# Reading a nanobody interface through its mutations

The surface this nanobody covers on its target, a cyclic diguanosine monophosphate-binding protein from Gammaproteobacteria, consists of a strand and neighboring helices and loops, with hydrophobic side chains set among charged ones. All structures and binding outcomes here are computed, and none has been checked by experiment.

The target sequence: MENKRQYTRVLFSTPAVLKVDHKVFDTSIIDLSLKGALISTPDSLGDNTGAEATLEFVLEGSEVHIDMQGNIAHCEPQSVGLTWSKIDIESMTHLRRLLELNVGDADLLERQLENLSVSD

The starting nanobody: EVQLVESGGGLVKPGGSLRLSCAASGFTVSSYIMAWFRQAPGKEREFVSAIYRFGLELWADSVKGRFTISRDNAKNSLYLQMNSLRAEDTAVYYCAASRKQTLFAISVELYDYWGQGTLVTVSS

Folding the sequences together gives this model.
């Protein structure tokens, strides 16, 4: 099977909560990566491109909460893109574990991180 | 020659604020994971915060919400703004840099370059 994406993405259809501008929206995760997330467009969100947002979700079959802060990168009729800015150690620990289990190769995950960090 | 030089430490009362600075030379801060660690008397050096090359910030729970990390590429410097300081924040604070990219930037062994530290004392 061919992987057309640069970064590993997991957690398709997981329920999530988006918090923007003191408002709370129910949504679901379409795709999640180290760079950000793609979520289903919540009803009544409107165009909030550039706004700070928090995405919260619980890992399926557990009581583990993930809390990620970022910005809305784009809003489309069916999906909203988020780019991450801040994460705590606990959330990063769980996120890394999920990505490693789905990729099956820690070295590949590190190469994906290097691709995110292009600089002069 | 690679150098990291911390400054801004001092004595402050509980609830107070301090801003630590780390001036880097010999490399560009945006090309490295930049981090703050601290070491309290009699304890091991512990992770405080890091900023990845791509801008994601990683935070220890003990300081989340009270501290702010930033870097200034024009001044080639890293900063730690510390607010709502408590006695348990008393430590020598170290600036560190790593060229290796990893999901967990919390391990001391990942950092190739260290400053000499700046002392922060939070006391009445």
């Amino acid at each position: 099977m061919e992987n057309k994406r640069q970064y590993t993405r997991v957690l398709f259809s997981t329920p999530a909560v988006l918090k923007v501008d003191h408002k709370v929206f129910d949504t679901s995760i379409i795709d999640l990566s180290l760079k950000g997330a793609l979520i289903s467009t919540p009803d009544s969100l409107g165009d909030n491109t550039g706004a700070e947002a928090t995405l919260e979700f619980v890992l399926e079959g557990s009581e583990v909460h993930i809390d990620m802060q970022g910005n809305i990168a784009h809003c489309e009729p069916q999906s909203v893109g988020l780019t991450w800015s801040k994460i705590d150690i606990e959330s990063m620990t769980h996120l890394r574990r999920l990505l490693e289990l789905n990729v099956g190769d820690a070295d590949l995950l590190e190469r994906q991180l290097e691709n995110l960090s292009v600089s002069d | 020659e690679v150098q990291l030089v911390e400054s801004g430490g001092g004595l402050v009362k509980p609830g107070g604020s301090l801003r630590l600075s780390c001036a880097a030379s010999g490399f560009t801060v945006s090309s490295y994971i930049m981090a703050w660690f601290r070491q309290a008397p009699g304890k091991e050096r512990e992770f405080v915060s890091a900023i990845y090359r791509f801008g994601l910030e990683l935070w220890a729970d003990s300081v989340k919400g009270r501290f702010t990390i930033s870097r200034d590429n024009a001044k080639n410097s890293l900063y730690l703004q510390m607010n709502s300081l408590r006695a348990e924040d008393t430590a020598v604070y170290y600036c560190a840099a790593s060229r290796k990219q990893t999901l967990f930037a919390i391990s001391v062994e990942l950092y190739d370059y260290w400053g000499q530290g700046t002392l922060v004392t939070v006391s009445s």

Residues are numbered sequentially along each chain, without an antibody numbering scheme. Each step makes one mutation in the incumbent, the best design so far. Mutations always belong to the binder, whose variable loops are called CDRs.

Step 1. Does the F104Y variant retain, exceed or fall short of the starting design's predicted binding? It exceeds it. In CDR3, F104 rests against target T93 and R96. Tyrosine gives up the T93 contact but stays against the helical R96 and also hydrogen-bonds to it. A ring with a polar tip probably suits this charged neighbor better than a bare ring. F104Y is carried forward.

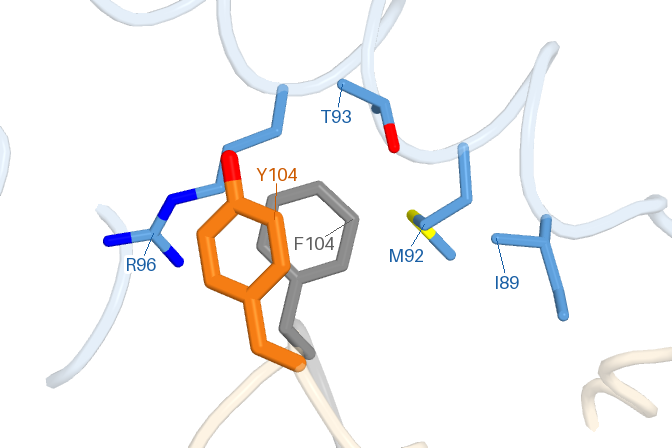
F104Y beside target I89, M92, T93 and R96, with the old side chain gray, the new one orange and target residues blue. Dashes in these pictures mark polar contacts in a single prediction; only those that persist from model to model count as bonds in the text.

Step 2. Suppose we introduce F54N: what happens to predicted binding? It decreases sharply. The CDR2 ring of F54 lies against target L113 and L116, whereas the asparagine variant cannot be placed reliably on the target. A small polar amide is presumably a poor partner for leucines. The incumbent stays.

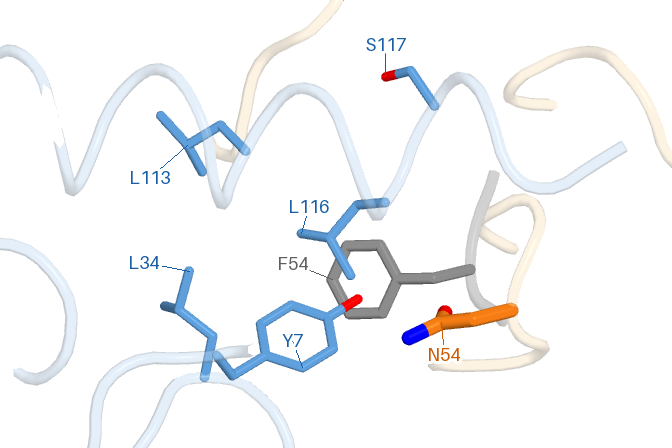
F54N with target Y7, L34, L113, L116 and S117.

Step 3. Is modeled binding worse or better with L58W? Much worse. L58, in CDR2, meets target I87, D88, I89 and M92, where the strand gives way to a helix. With tryptophan, no dependable arrangement of the complex emerges. Both residues are hydrophobic, so the likely trouble is the bulk of the indole ring. Leucine remains.

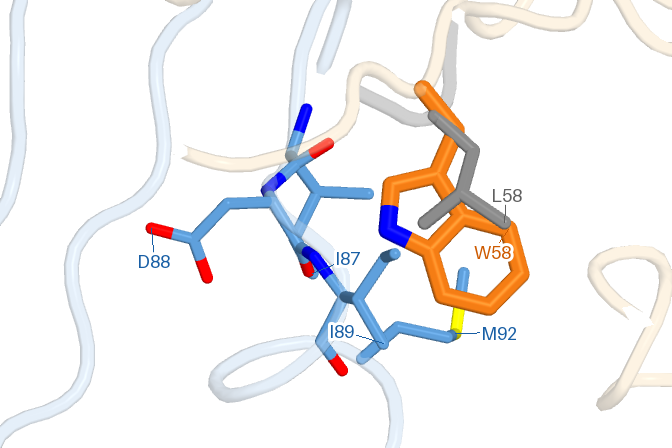
L58W laid onto the earlier design's pose, with target I87, D88, I89 and M92.

Step 4. Is the I106A variant predicted to match, surpass or trail the incumbent in binding? It surpasses it. This CDR3 position touches target I89 both before and after, so the contacts do not explain the gain. They do suggest that a methyl group is enough to reach I89. I106A joins F104Y in the incumbent.

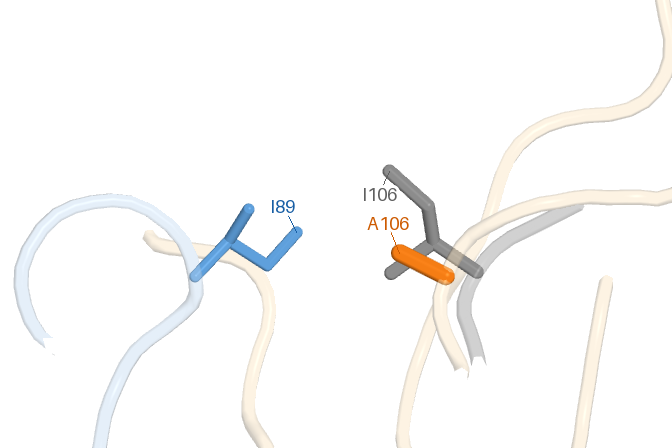
I106A next to target I89.

Step 5. If we make L58V, what becomes of computed binding? It drops steeply. Leucine reaches target I87, I89 and M92, but the shorter valine reaches only I89, and binder framework residue F47 loses its own contact with I89. New contacts from binder Y52 to target L113, and from binder R53 and Q101 to target E114, do not compensate. Together with step 3, this suggests a space that tryptophan overfills and valine underfills. L58 is kept.

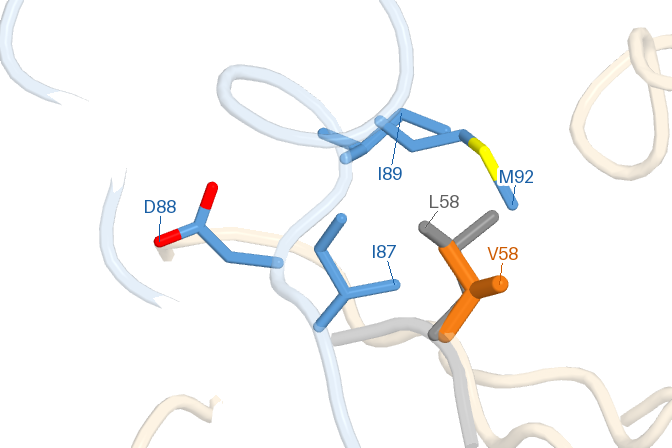
L58V with target I87, D88, I89 and M92.

Step 6. Does R53V make predicted binding worse or better? Neither; it is about the same. R53 in CDR2 forms a salt bridge with target E114 and touches S117, and valine keeps only the S117 contact. The bridge appears to be worth little overall, as often happens when water competes for the charges. The incumbent keeps arginine.

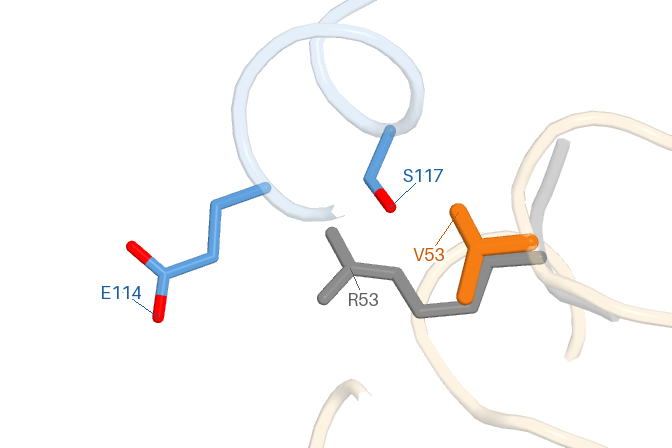
R53V near target E114 and S117.

Step 7. Does the L103V variant retain, exceed or fall short of the incumbent's modeled binding? It falls short. From CDR3, L103 sits among target L34, M92, R96 and L113. Valine holds on to the others but loses L113, so leucine's extra length probably serves to span this largely hydrophobic patch. The mutation is dropped.

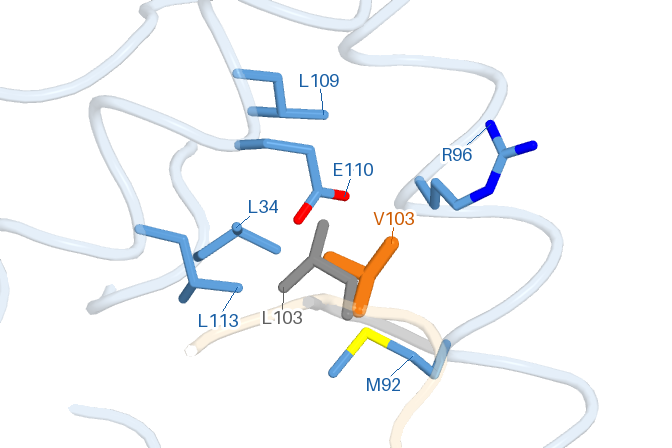
L103V among target L34, M92, R96, L109, E110 and L113.

Step 8. Suppose F54N is made now that the incumbent carries I106A: what happens to predicted binding? It again decreases sharply. Phenylalanine's contact with target L113 is replaced by an asparagine that touches L116 and hydrogen-bonds to its backbone. Meanwhile binder Y52 loses target M92, and binder L56 loses target K86 and I87. The new hydrogen bond seems a poor trade for the packing lost here and nearby. F54 stays.

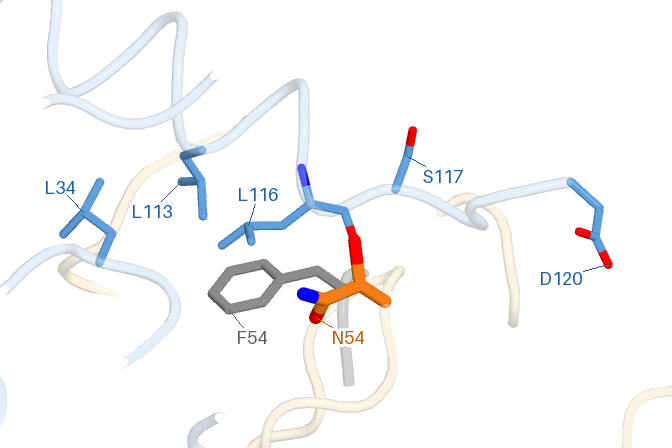
F54N with target L34, L113, L116, S117 and D120.

Step 9. Is binding expected to be worse or better with Q101T? Worse. Q101 in CDR3 hydrogen-bonds to the backbone of target L113 and leans on E114. Threonine still touches E114 and bonds to it instead. The longer glutamine's reach to the backbone may be the more valuable arrangement, since the variant suffers even though binder D61 is no longer near the like charge of target E90. Glutamine is kept.

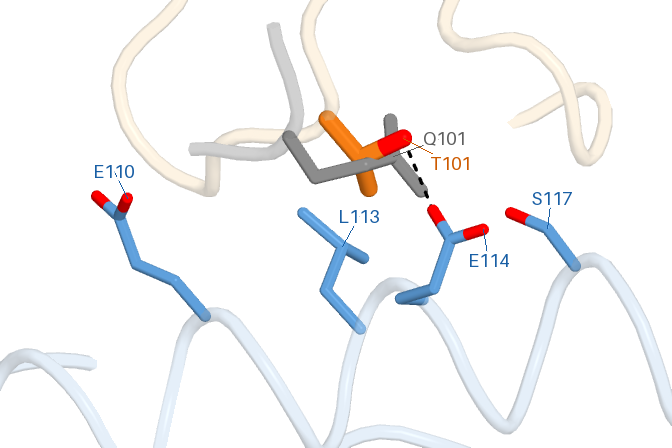
Q101T beside target E110, L113, E114 and S117.

Step 10. Does the F54E variant match, surpass or trail the incumbent's computed binding? It trails by a wide margin. F54 contacts target L113, while the glutamate variant yields no trustworthy bound structure. Placing a charge against leucine is likely costly, and both replacements tried here point to a need for nonpolar surface. The incumbent is unchanged.

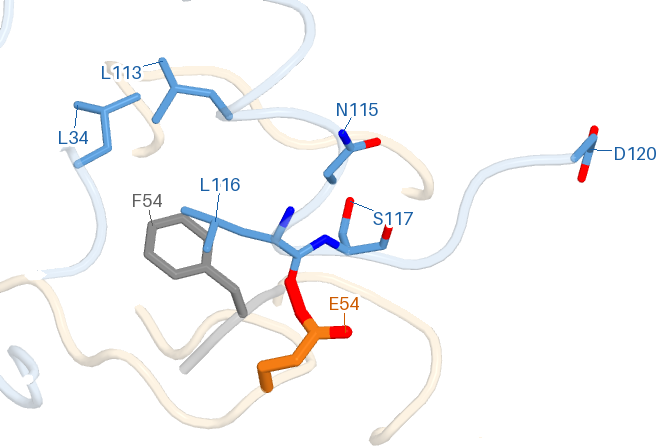
F54E with target L34, L113, N115, L116, S117 and D120.

Step 11. What happens to modeled binding if we introduce L56A? It falls greatly. L56 in CDR2 lies along the target strand, against W84, S85, K86 and I87. With alanine, the binder's position becomes uncertain, so there are no new contacts to read. A methyl group probably covers too little of this stretch, and leucine stays.

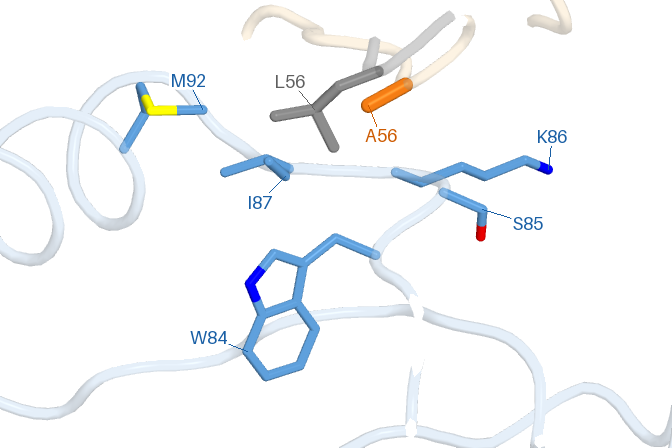
L56A with target W84, S85, K86, I87 and M92.

Step 12. Is predicted binding worse or better with W59V? Neither; it is essentially unchanged. W59 in CDR2 makes backbone-to-backbone hydrogen bonds with target I87 and I89. Valine preserves these and touches K86 and D88, while binder E57 gains a salt bridge to target K86 and binder K64 settles against target D88. The large ring appears dispensable, but the added contacts bring no clear gain, and W59 remains.

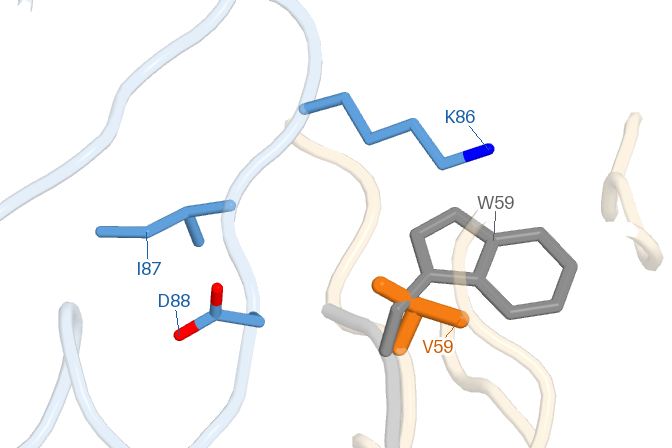
W59V alongside target K86, I87 and D88.

Step 13. Does the S98L variant retain, exceed or fall short of the incumbent's predicted binding? It exceeds it. Neither serine nor leucine at this CDR3 position makes a lasting contact with the target, and the differences appear elsewhere. Binder Y52 meets target L113, binder R53 hydrogen-bonds to the backbone of target E114, and binder K100 forms a salt bridge with target E110. Binder D61 is also no longer close to target E90. Leucine may act indirectly, by settling the loops into a more suitable shape. S98L is carried forward.

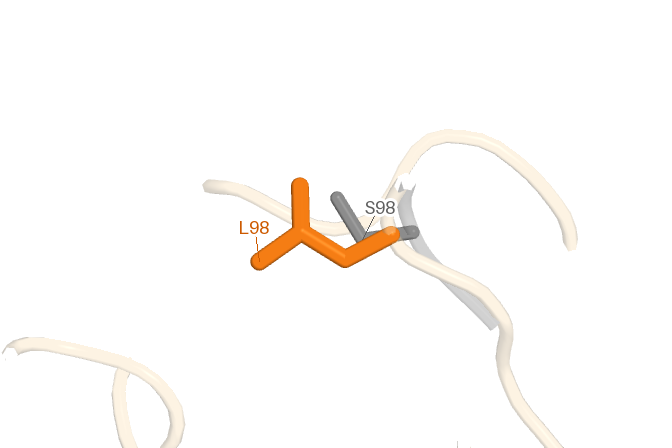
S98L, with no target residue close enough to be drawn.

Step 14. Say we introduce L56I: how does computed binding respond? It decreases. Leucine contacts the target strand from W84 through I87, whereas isoleucine touches only W84, and binder Y52 loses target L113. The side chains have the same atoms but branch at different points, so shape seems to matter here as well as size. The incumbent keeps L56.

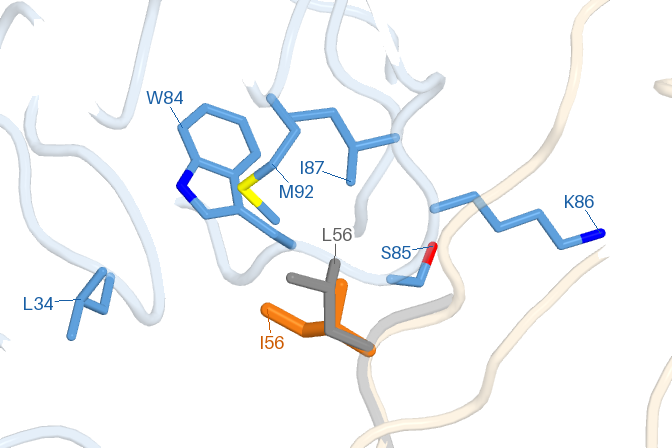
L56I with target L34, W84, S85, K86, I87 and M92.

Step 15. Is modeled binding worse or better with E57L? Far worse. Either residue at this CDR2 position pairs its backbone with target S85 and I87 and lies against K86, so the local contacts do not explain the loss. One possibility is that the positive K86 favors an acidic neighbor. Binder D61 also comes near the like charge of target E90 again, and added packing of binder W59 and K64 against target K86 and D88 does not make up the difference. E57 stays.

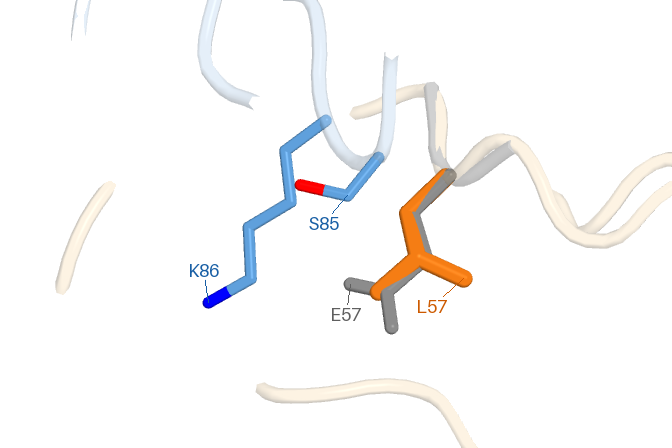
E57L next to target S85 and K86.

Step 16. Is the W59N variant expected to match, surpass or trail the incumbent in binding? It trails it. The backbone bonds to target I87 and I89 survive, but binder Q101 loses its backbone hydrogen bond with target E114, and binder D61 approaches target E90. Binder K64 gains a salt bridge with target D67 and a contact with D88. Since valine is tolerated in step 12, asparagine may be less suited to holding an extended, strand-like backbone. The mutation is not kept.

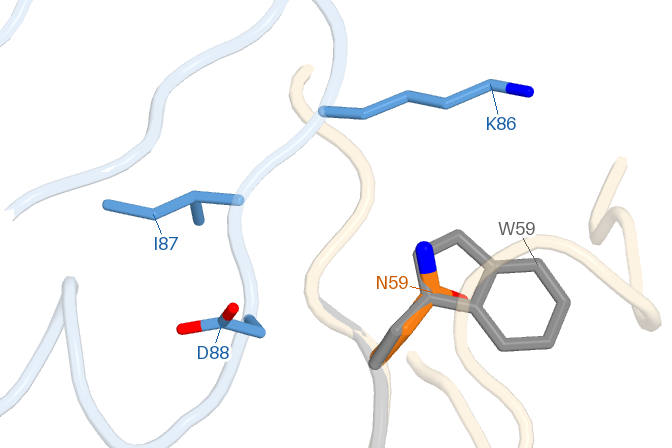
W59N alongside target K86, I87 and D88.

The best design overall is the incumbent from step 13, S98L+F104Y+A106 in place of the original isoleucine, or S98L+F104Y+I106A for short. It is predicted to bind far better than the start, and its interface is modeled with confidence.

Its sequence: EVQLVESGGGLVKPGGSLRLSCAASGFTVSSYIMAWFRQAPGKEREFVSAIYRFGLELWADSVKGRFTISRDNAKNSLYLQMNSLRAEDTAVYYCAALRKQTLYAASVELYDYWGQGTLVTVSS

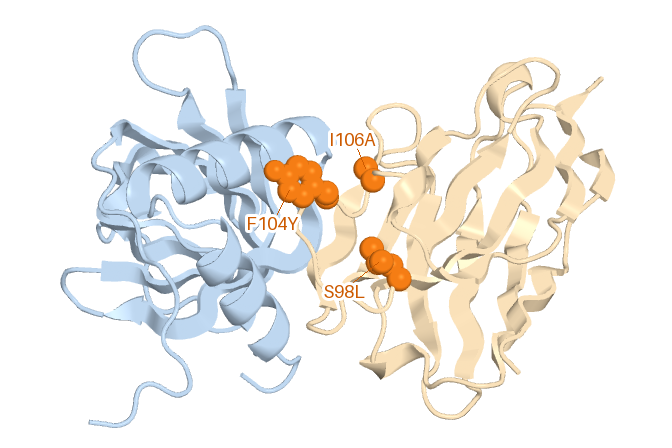
The whole final complex, with the target pale blue, the binder pale orange and the side chains that differ from the start as orange spheres.

The predictions favor a binder that pairs its CDR2 backbone, at positions 57 and 59, with target S85, I87 and I89, and surrounds that pairing with closely fitting hydrophobic side chains. These are leucine at 56 along the strand, leucine at 58 against target I87, I89 and M92, and phenylalanine at 54 against target L113 and L116. Glutamate is preferred at 57, beside target K86, while positions 53 and 59 each tolerate valine.

In CDR3, the predictions favor glutamine at 101 and leucine at 103, both long enough to reach target L113, and tyrosine at 104, which hydrogen-bonds to target R96 and E100 in the final model. A small alanine suits 106, and leucine at 98 seems to help without touching the target. They argue against polar or charged residues at 54, shorter side chains at 56, 58, 101 or 103, isoleucine at 56, a bulky ring at 58, leucine at 57 and asparagine at 59.